Reshaping a nanobody against Csx3

The target was the bacterial CRISPR-associated protein Csx3, or possibly one domain of it. The site comprised a short helix, a nearby strand and several loops, and the binder was a 119-residue nanobody. All structures and outcomes here were model predictions, and experiments might show something different.

Target sequence: MQNKIEIDLSNIFKTISCTNAKLSDLDQYIDMVLEQAGEGNEITLTGAAPIWLYLKIAHALHGKAKRLLYSAPGQGISDFEVFNHDPN

Starting nanobody: QVQLAETGGGLVQPGGARTLSCAASESITSFYSIGWYRQAPGKPRELVAEINYNGTITYGDSLKGRFTISRDNAANTVNLQMNNLAPEDTALYYCNALVYGGDDYYAYWGQGTQVTVSS

Numbering ran sequentially along each chain, not by an antibody scheme. At the start, the target's helical Lys14 formed a salt bridge with binder Glu50, hydrogen-bonded to binder Tyr37 and Asn96, and lay against binder Leu98, Ala107 and Trp109. The nanobody's CDR3 also reached two target loops, Cys18 to Asn20 and the one containing Ala48 and Ala49. Each step changed the incumbent, the best design so far.

Carrying Leu98Arg, Tyr105Ile and Ala107Val, all in CDR3, the binder was predicted to bind far more weakly than the starting design. Leu98 had rested on target Phe13 and Lys14, Tyr105 on target Ala48 and Ala49, and Ala107 on target Lys14 and Thr19. No reliable pose emerged. Arginine beside the target's lysine was one plausible cause.

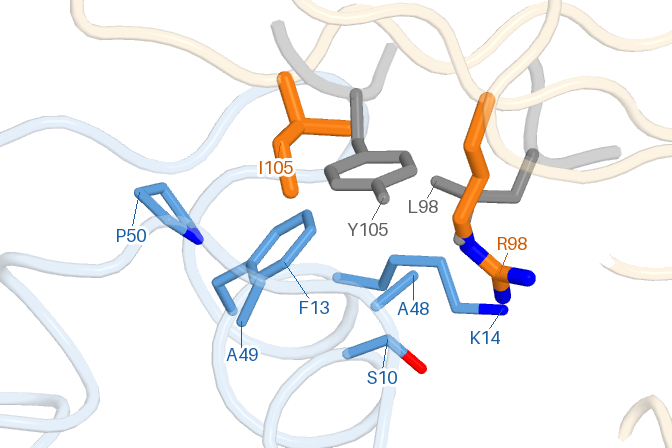
Tyr105Ile and Leu98Arg, with old side chains gray and new ones orange, near target Phe13, Lys14, Ala48 and Ala49 in blue. These views use one predicted model apiece and draw its polar contacts as dashes; a bond that most other predictions lack is treated as absent in the text.

With Asn54Gln, Tyr105Thr and Ala107Gln, predicted affinity fell steeply, and the binder could not be placed with confidence. Asn54 in CDR2 had only grazed target Gly74, so the CDR3 changes looked more responsible. Ala107 had shared a backbone hydrogen bond with target Thr19, a close approach that perhaps left no room for glutamine.

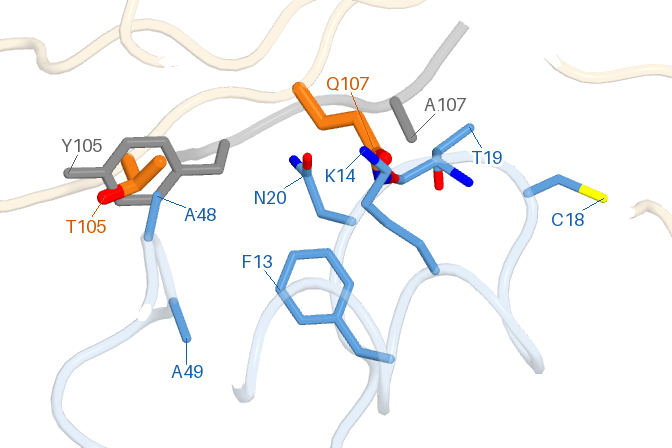
Tyr105Thr and Ala107Gln near target Lys14, Thr19, Ala48 and Ala49.

The variant with Tyr105Phe and Ala107Tyr was computed to bind far worse, again without a dependable pose. Phenylalanine kept the ring that had covered target Ala48 and Ala49, whereas tyrosine added considerable bulk where alanine had met target Lys14 and Thr19. Crowding there seemed the likelier problem.

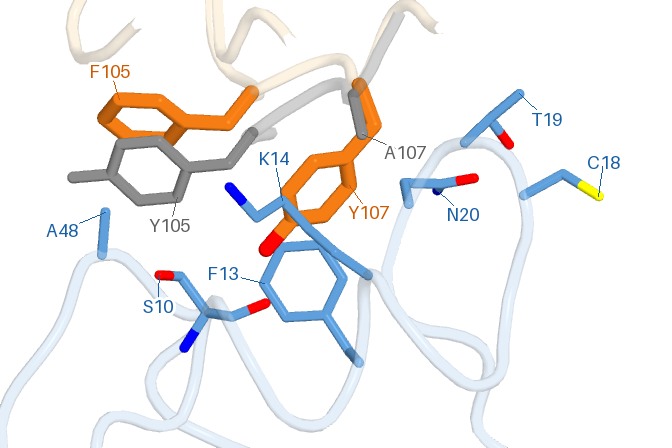
Tyr105Phe and Ala107Tyr, laid onto the earlier pose, near target Lys14, Thr19 and Ala48.

Bearing Ser33Gly, Tyr105Thr and Tyr106Asp, the binder had a much weaker modelled interaction and an uncertain position. Ser33 in CDR1 had merely brushed target Lys14. Probably more costly was the loss of two rings, one over target Ala48 and Ala49 and the other, Tyr106, against target Asn20.

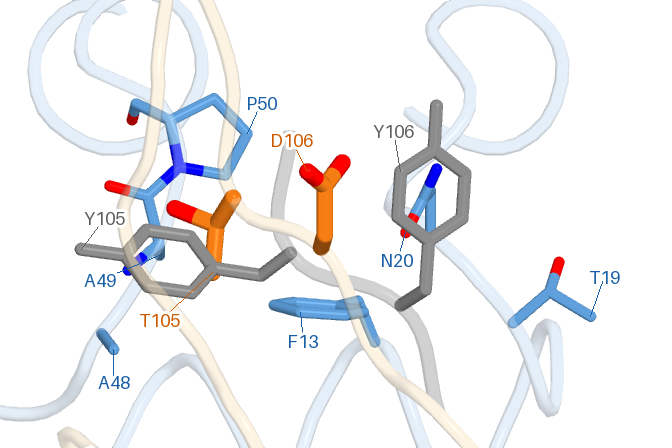
Tyr105Thr and Tyr106Asp beside target Asn20, Ala48 and Ala49.

After Asn52Asp and Asp104Asn, expected affinity decreased. Position 52 in CDR2 had no steady contact either way. Asp104 gave up its hydrogen bond to target Asn20, the asparagine only skimming target Asn20, Ala21 and Pro50, and binder Leu98 slipped off target Lys14. Either loss could have contributed.

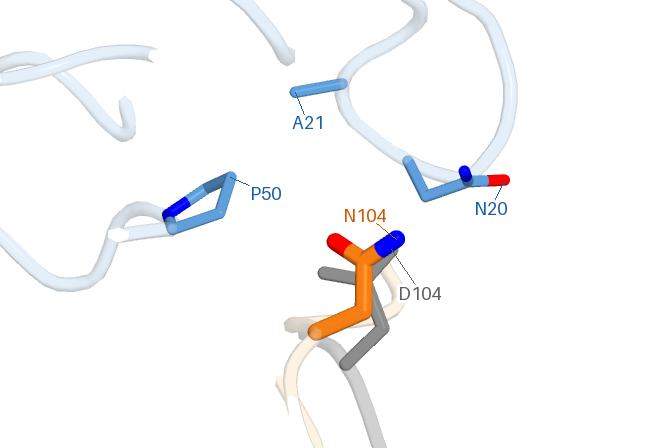
Asp104Asn with target Asn20, Ala21 and Pro50.

The Thr29Asp, Tyr53Lys and Tyr105Phe variant was predicted to bind about as well as the starting design, which remained the incumbent. Positions 29 and 53 had little or no target contact, and binder Tyr37 lost its packing against target Thr15. Phe105 still covered target Ala48 and Ala49, suggesting that the tyrosine hydroxyl was dispensable.

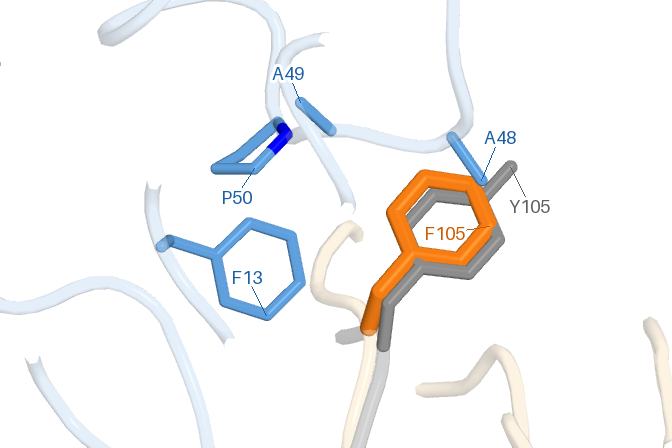
Tyr105Phe with target Phe13, Ala48, Ala49 and Pro50.

Carrying Tyr105Phe and Tyr106Gly, the binder formed a far weaker computed interaction, with no trustworthy pose. Since Phe105 had just been tolerated, suspicion fell on the glycine, which removed the side chain lying against target Asn20 and may have loosened CDR3.

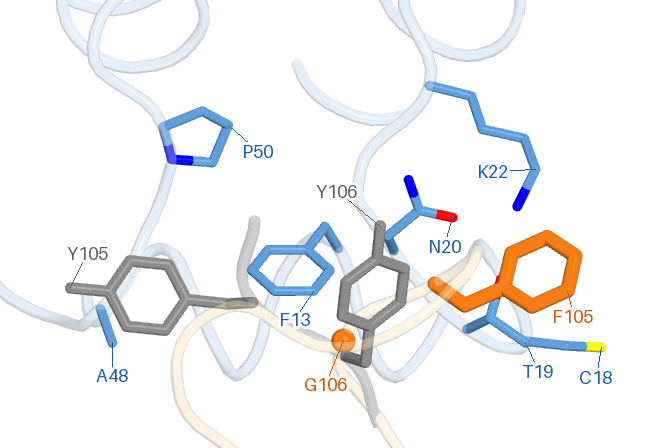
Tyr105Phe and Tyr106Gly, laid onto the earlier pose, near target Thr19, Asn20 and Ala48.

With Gly101Glu, Gly102Asn and Tyr106Ile, predicted affinity increased, and this design became the incumbent. Ile106 kept the packing against target Asn20, positions 101 and 102 still had no steady contact, and binder Leu98 lost its contact with target Lys14. The contacts did not explain the gain, though replacing two glycines might have stiffened CDR3.

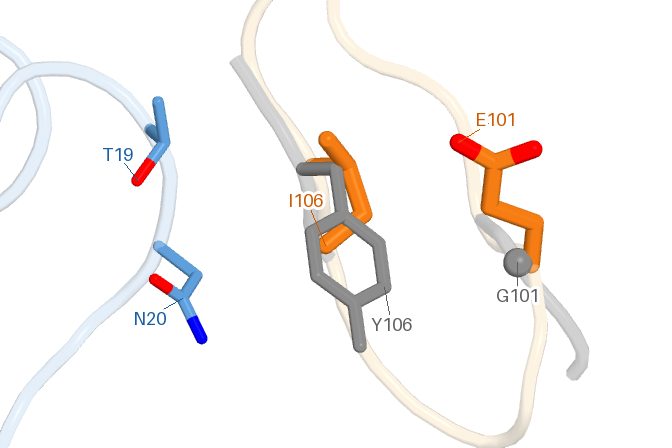
Tyr106Ile and Gly101Glu with target Thr19 and Asn20.

The CDR2 variant with Asn52Lys, Asn54Asp and Ile57Leu was modelled to bind about as well as the incumbent and was not kept. Lys52 gained a salt bridge to target Asp8, position 54 lost its faint contact with target Pro73 and Gly74, and position 57 stayed uninvolved. Gains and losses may have cancelled.

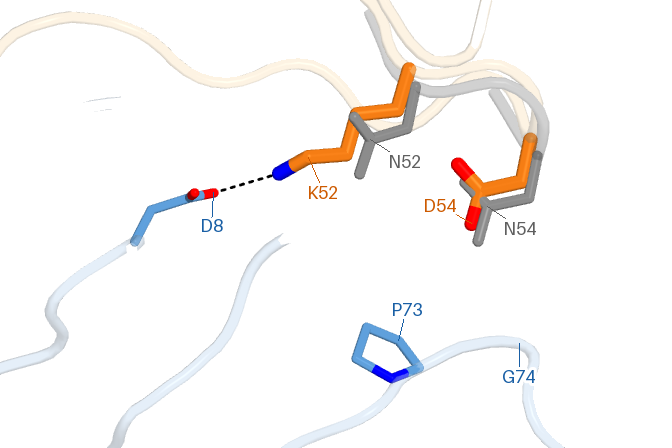
Asn52Lys and Asn54Asp with target Asp8, Pro73 and Gly74.

Carrying Tyr53Arg, Asn54Asp and Thr56Gly, the binder formed a stronger predicted interaction, and all three changes were carried forward. Position 53 gave up a glancing contact with target Pro73 and Gly74, and position 56 had none, but Asp54 settled against target Gly74. Binder Tyr105 also reached target Pro50. CDR2 may have seated differently, though no single change could be credited.

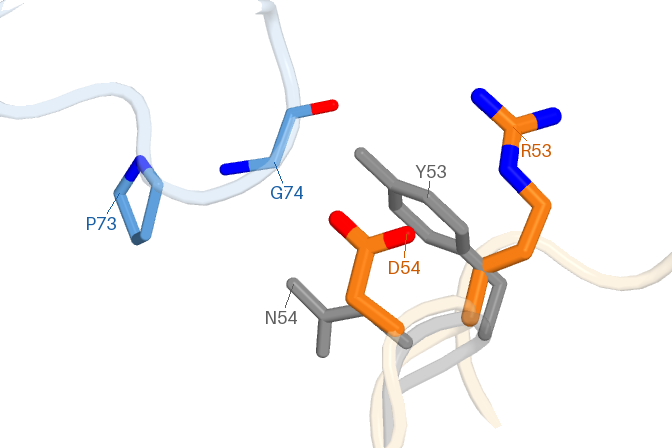
Asn54Asp and Tyr53Arg with target Pro73 and Gly74.

After Tyr105Phe and Ile106Tyr, computed affinity stayed about level, and the incumbent stood. Phe105 held target Ala48 and Ala49 but not Pro50, while Tyr106 lay against target Asn20 as isoleucine had. Either bulky side chain apparently served at 106, which cautioned against crediting isoleucine for the earlier gain.

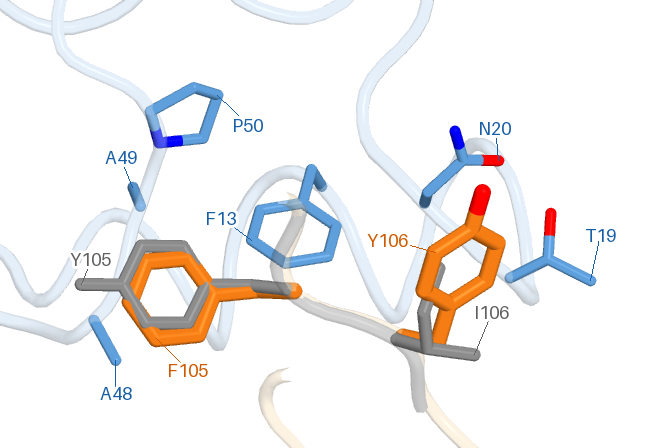
Tyr105Phe and Ile106Tyr near target Asn20, Ala48, Ala49 and Pro50.

The Tyr32Met and Asp104Leu variant was expected to bind about equally well and was set aside. Met32 in CDR1 took over the tyrosine's packing against target Ala48. Leu104 could not keep the hydrogen bond to target Asn20, and binder Ile106 also left that residue, so neither contact appeared essential.

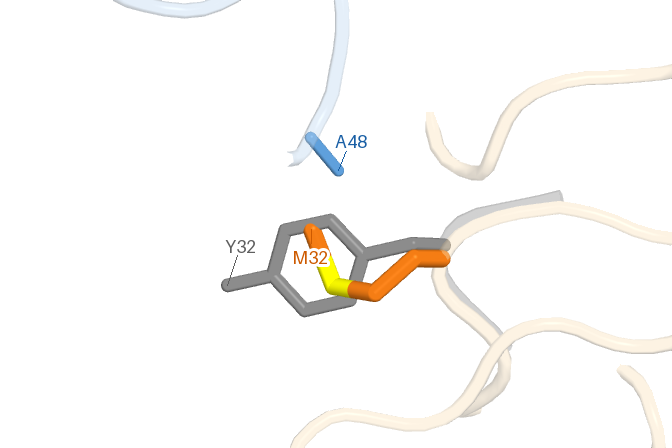
Tyr32Met beside target Ala48.

Bearing Tyr32Phe, Leu98Lys and Ala107Val, the binder had a far weaker modelled interaction and no convincing pose. The change over target Ala48 was conservative. More likely to hurt were the charge replacing leucine on target Phe13 and the branched valine where the backbone had paired with target Thr19.

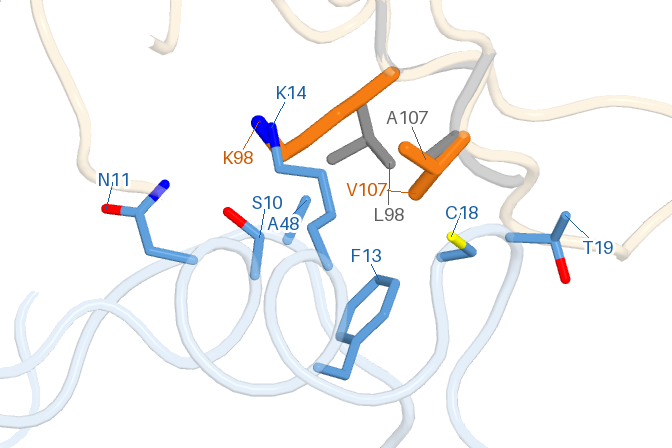
Ala107Val and Leu98Lys, laid onto the earlier pose, near target Phe13, Lys14 and Thr19.

With Asp104Asn and Tyr105Ser, predicted affinity dropped sharply. Ser105 touched target Phe13 and hydrogen-bonded to the backbone of target Ala48, while binder Tyr100 and Asp103 found target Ala48 and Ile51, respectively. These contacts apparently could not make up for losing both the ring across target Ala48 to Pro50 and the hold of positions 104 and 106 on target Asn20.

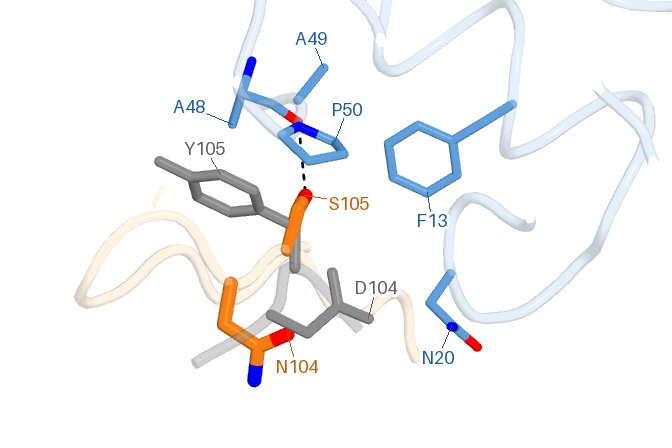
Tyr105Ser and Asp104Asn with target Phe13, Asn20 and Ala48 to Pro50.

The Leu98Phe and Ile106Tyr variant was computed to bind far worse. Tyr106, tolerated before, still met target Asn20. Phe98 spread beyond target Phe13 to Ser10, Lys14 and Ala48, but binder Glu50 lost its salt bridge to target Lys14, and binder Asn96 its packing there. The larger ring probably disturbed the arrangement around that lysine.

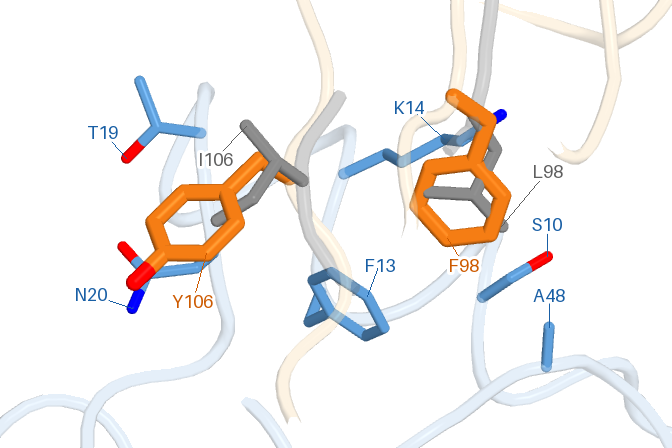
Leu98Phe and Ile106Tyr with target Ser10, Phe13, Lys14, Asn20 and Ala48.

Carrying Tyr32Phe and Asn52Lys, the binder was predicted to interact more strongly and became the incumbent. Phe32 stayed against target Ala48, and position 52, previously without a steady contact, formed a salt bridge with target Asp8. The lysine may also have eased repulsion between that aspartate and nearby binder Glu50. Still, the same bridge had earlier brought no net gain, so the credit belonged to the pair.

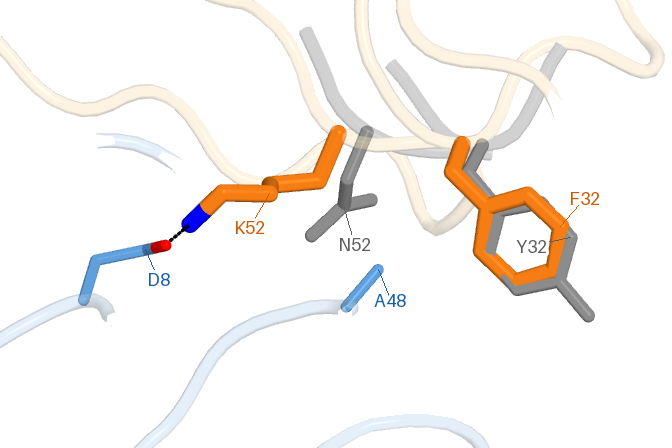
Tyr32Phe and Asn52Lys with target Asp8 and Ala48.

After Asp54Gly and Tyr105Leu, expected affinity fell greatly, and the pose became unreliable. Asp54 had by then only grazed target Pro73 and Gly74, whereas Tyr105 had spanned target Ala48, Ala49 and Pro50. Leucine was the likelier cause, suggesting that this patch needed a flat ring as well as hydrophobicity.

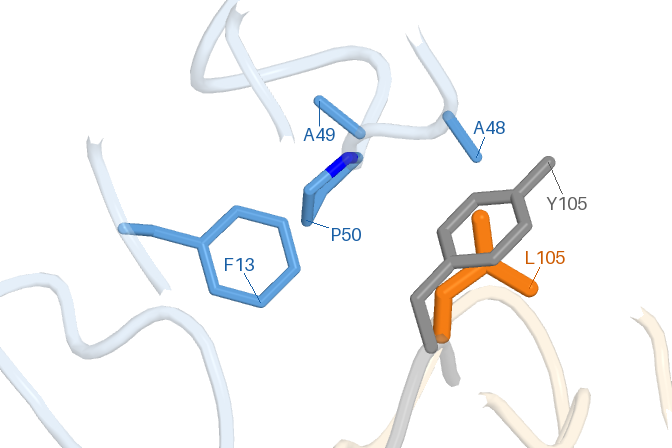
Tyr105Leu with target Phe13, Ala48, Ala49 and Pro50.

The Leu98Lys, Asp104Asn and Tyr105His variant was modelled to bind far worse, with no secure placement. It altered a hydrogen-bonding partner of target Asn20, put a charge where leucine had met target Phe13, and offered target Ala48 to Pro50 a smaller, more polar ring. Those nonpolar surfaces were probably poorly served, though the effects could not be separated.

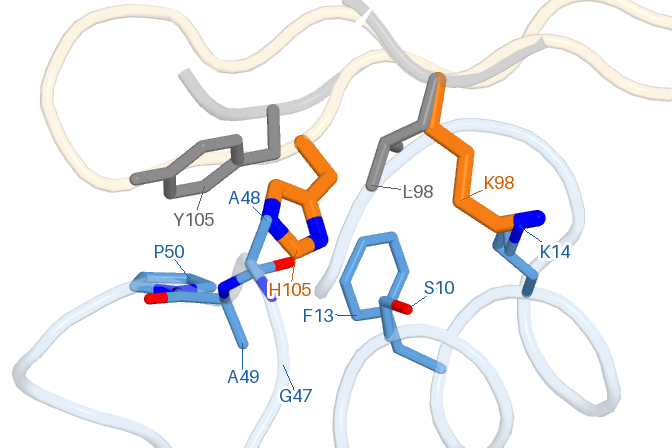
Tyr105His and Leu98Lys, laid onto the earlier pose, near target Phe13, Lys14 and Ala48 to Pro50.

The best design overall carried Tyr32Phe, Asn52Lys, Tyr53Arg, Asn54Asp, Thr56Gly, Gly101Glu, Gly102Asn and Tyr106Ile. It was predicted to bind far better than the start, with a confidently modelled interface.

Final nanobody: QVQLAETGGGLVQPGGARTLSCAASESITSFFSIGWYRQAPGKPRELVAEIKRDGGITYGDSLKGRFTISRDNAANTVNLQMNNLAPEDTALYYCNALVYENDDYIAYWGQGTQVTVSS

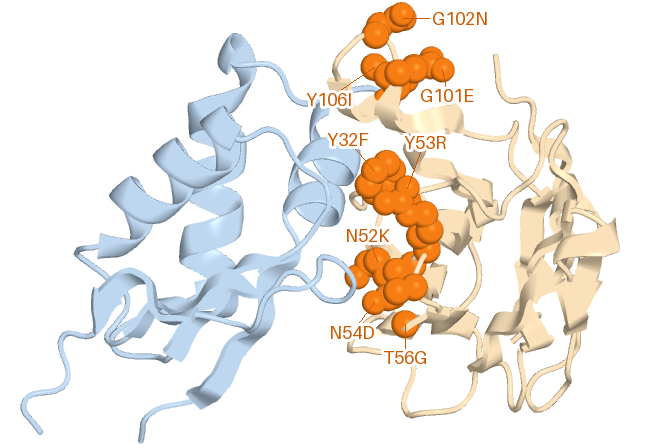
The final complex, with the target pale blue, the binder pale orange and side chains that differ from the start as orange spheres.

The predictions favored a binder that enclosed target Lys14 with Tyr37, Glu50, Asn96 and Trp109, kept leucine at 98 against target Phe13, and held a small alanine at 107 for backbone pairing with target Thr19. They favored tyrosine or phenylalanine at 105 over the target's Ala48 loop, a hydrophobic side chain at 32 beside it, and isoleucine or tyrosine at 106 near target Asn20. Gains came with grouped changes around this core, including lysine at 52 opposite target Asp8. The choices to avoid, all seen only alongside other changes, were a positive charge or a ring at 98, anything larger than alanine at 107, glycine or aspartate at 106, and an aliphatic or smaller polar side chain at 105.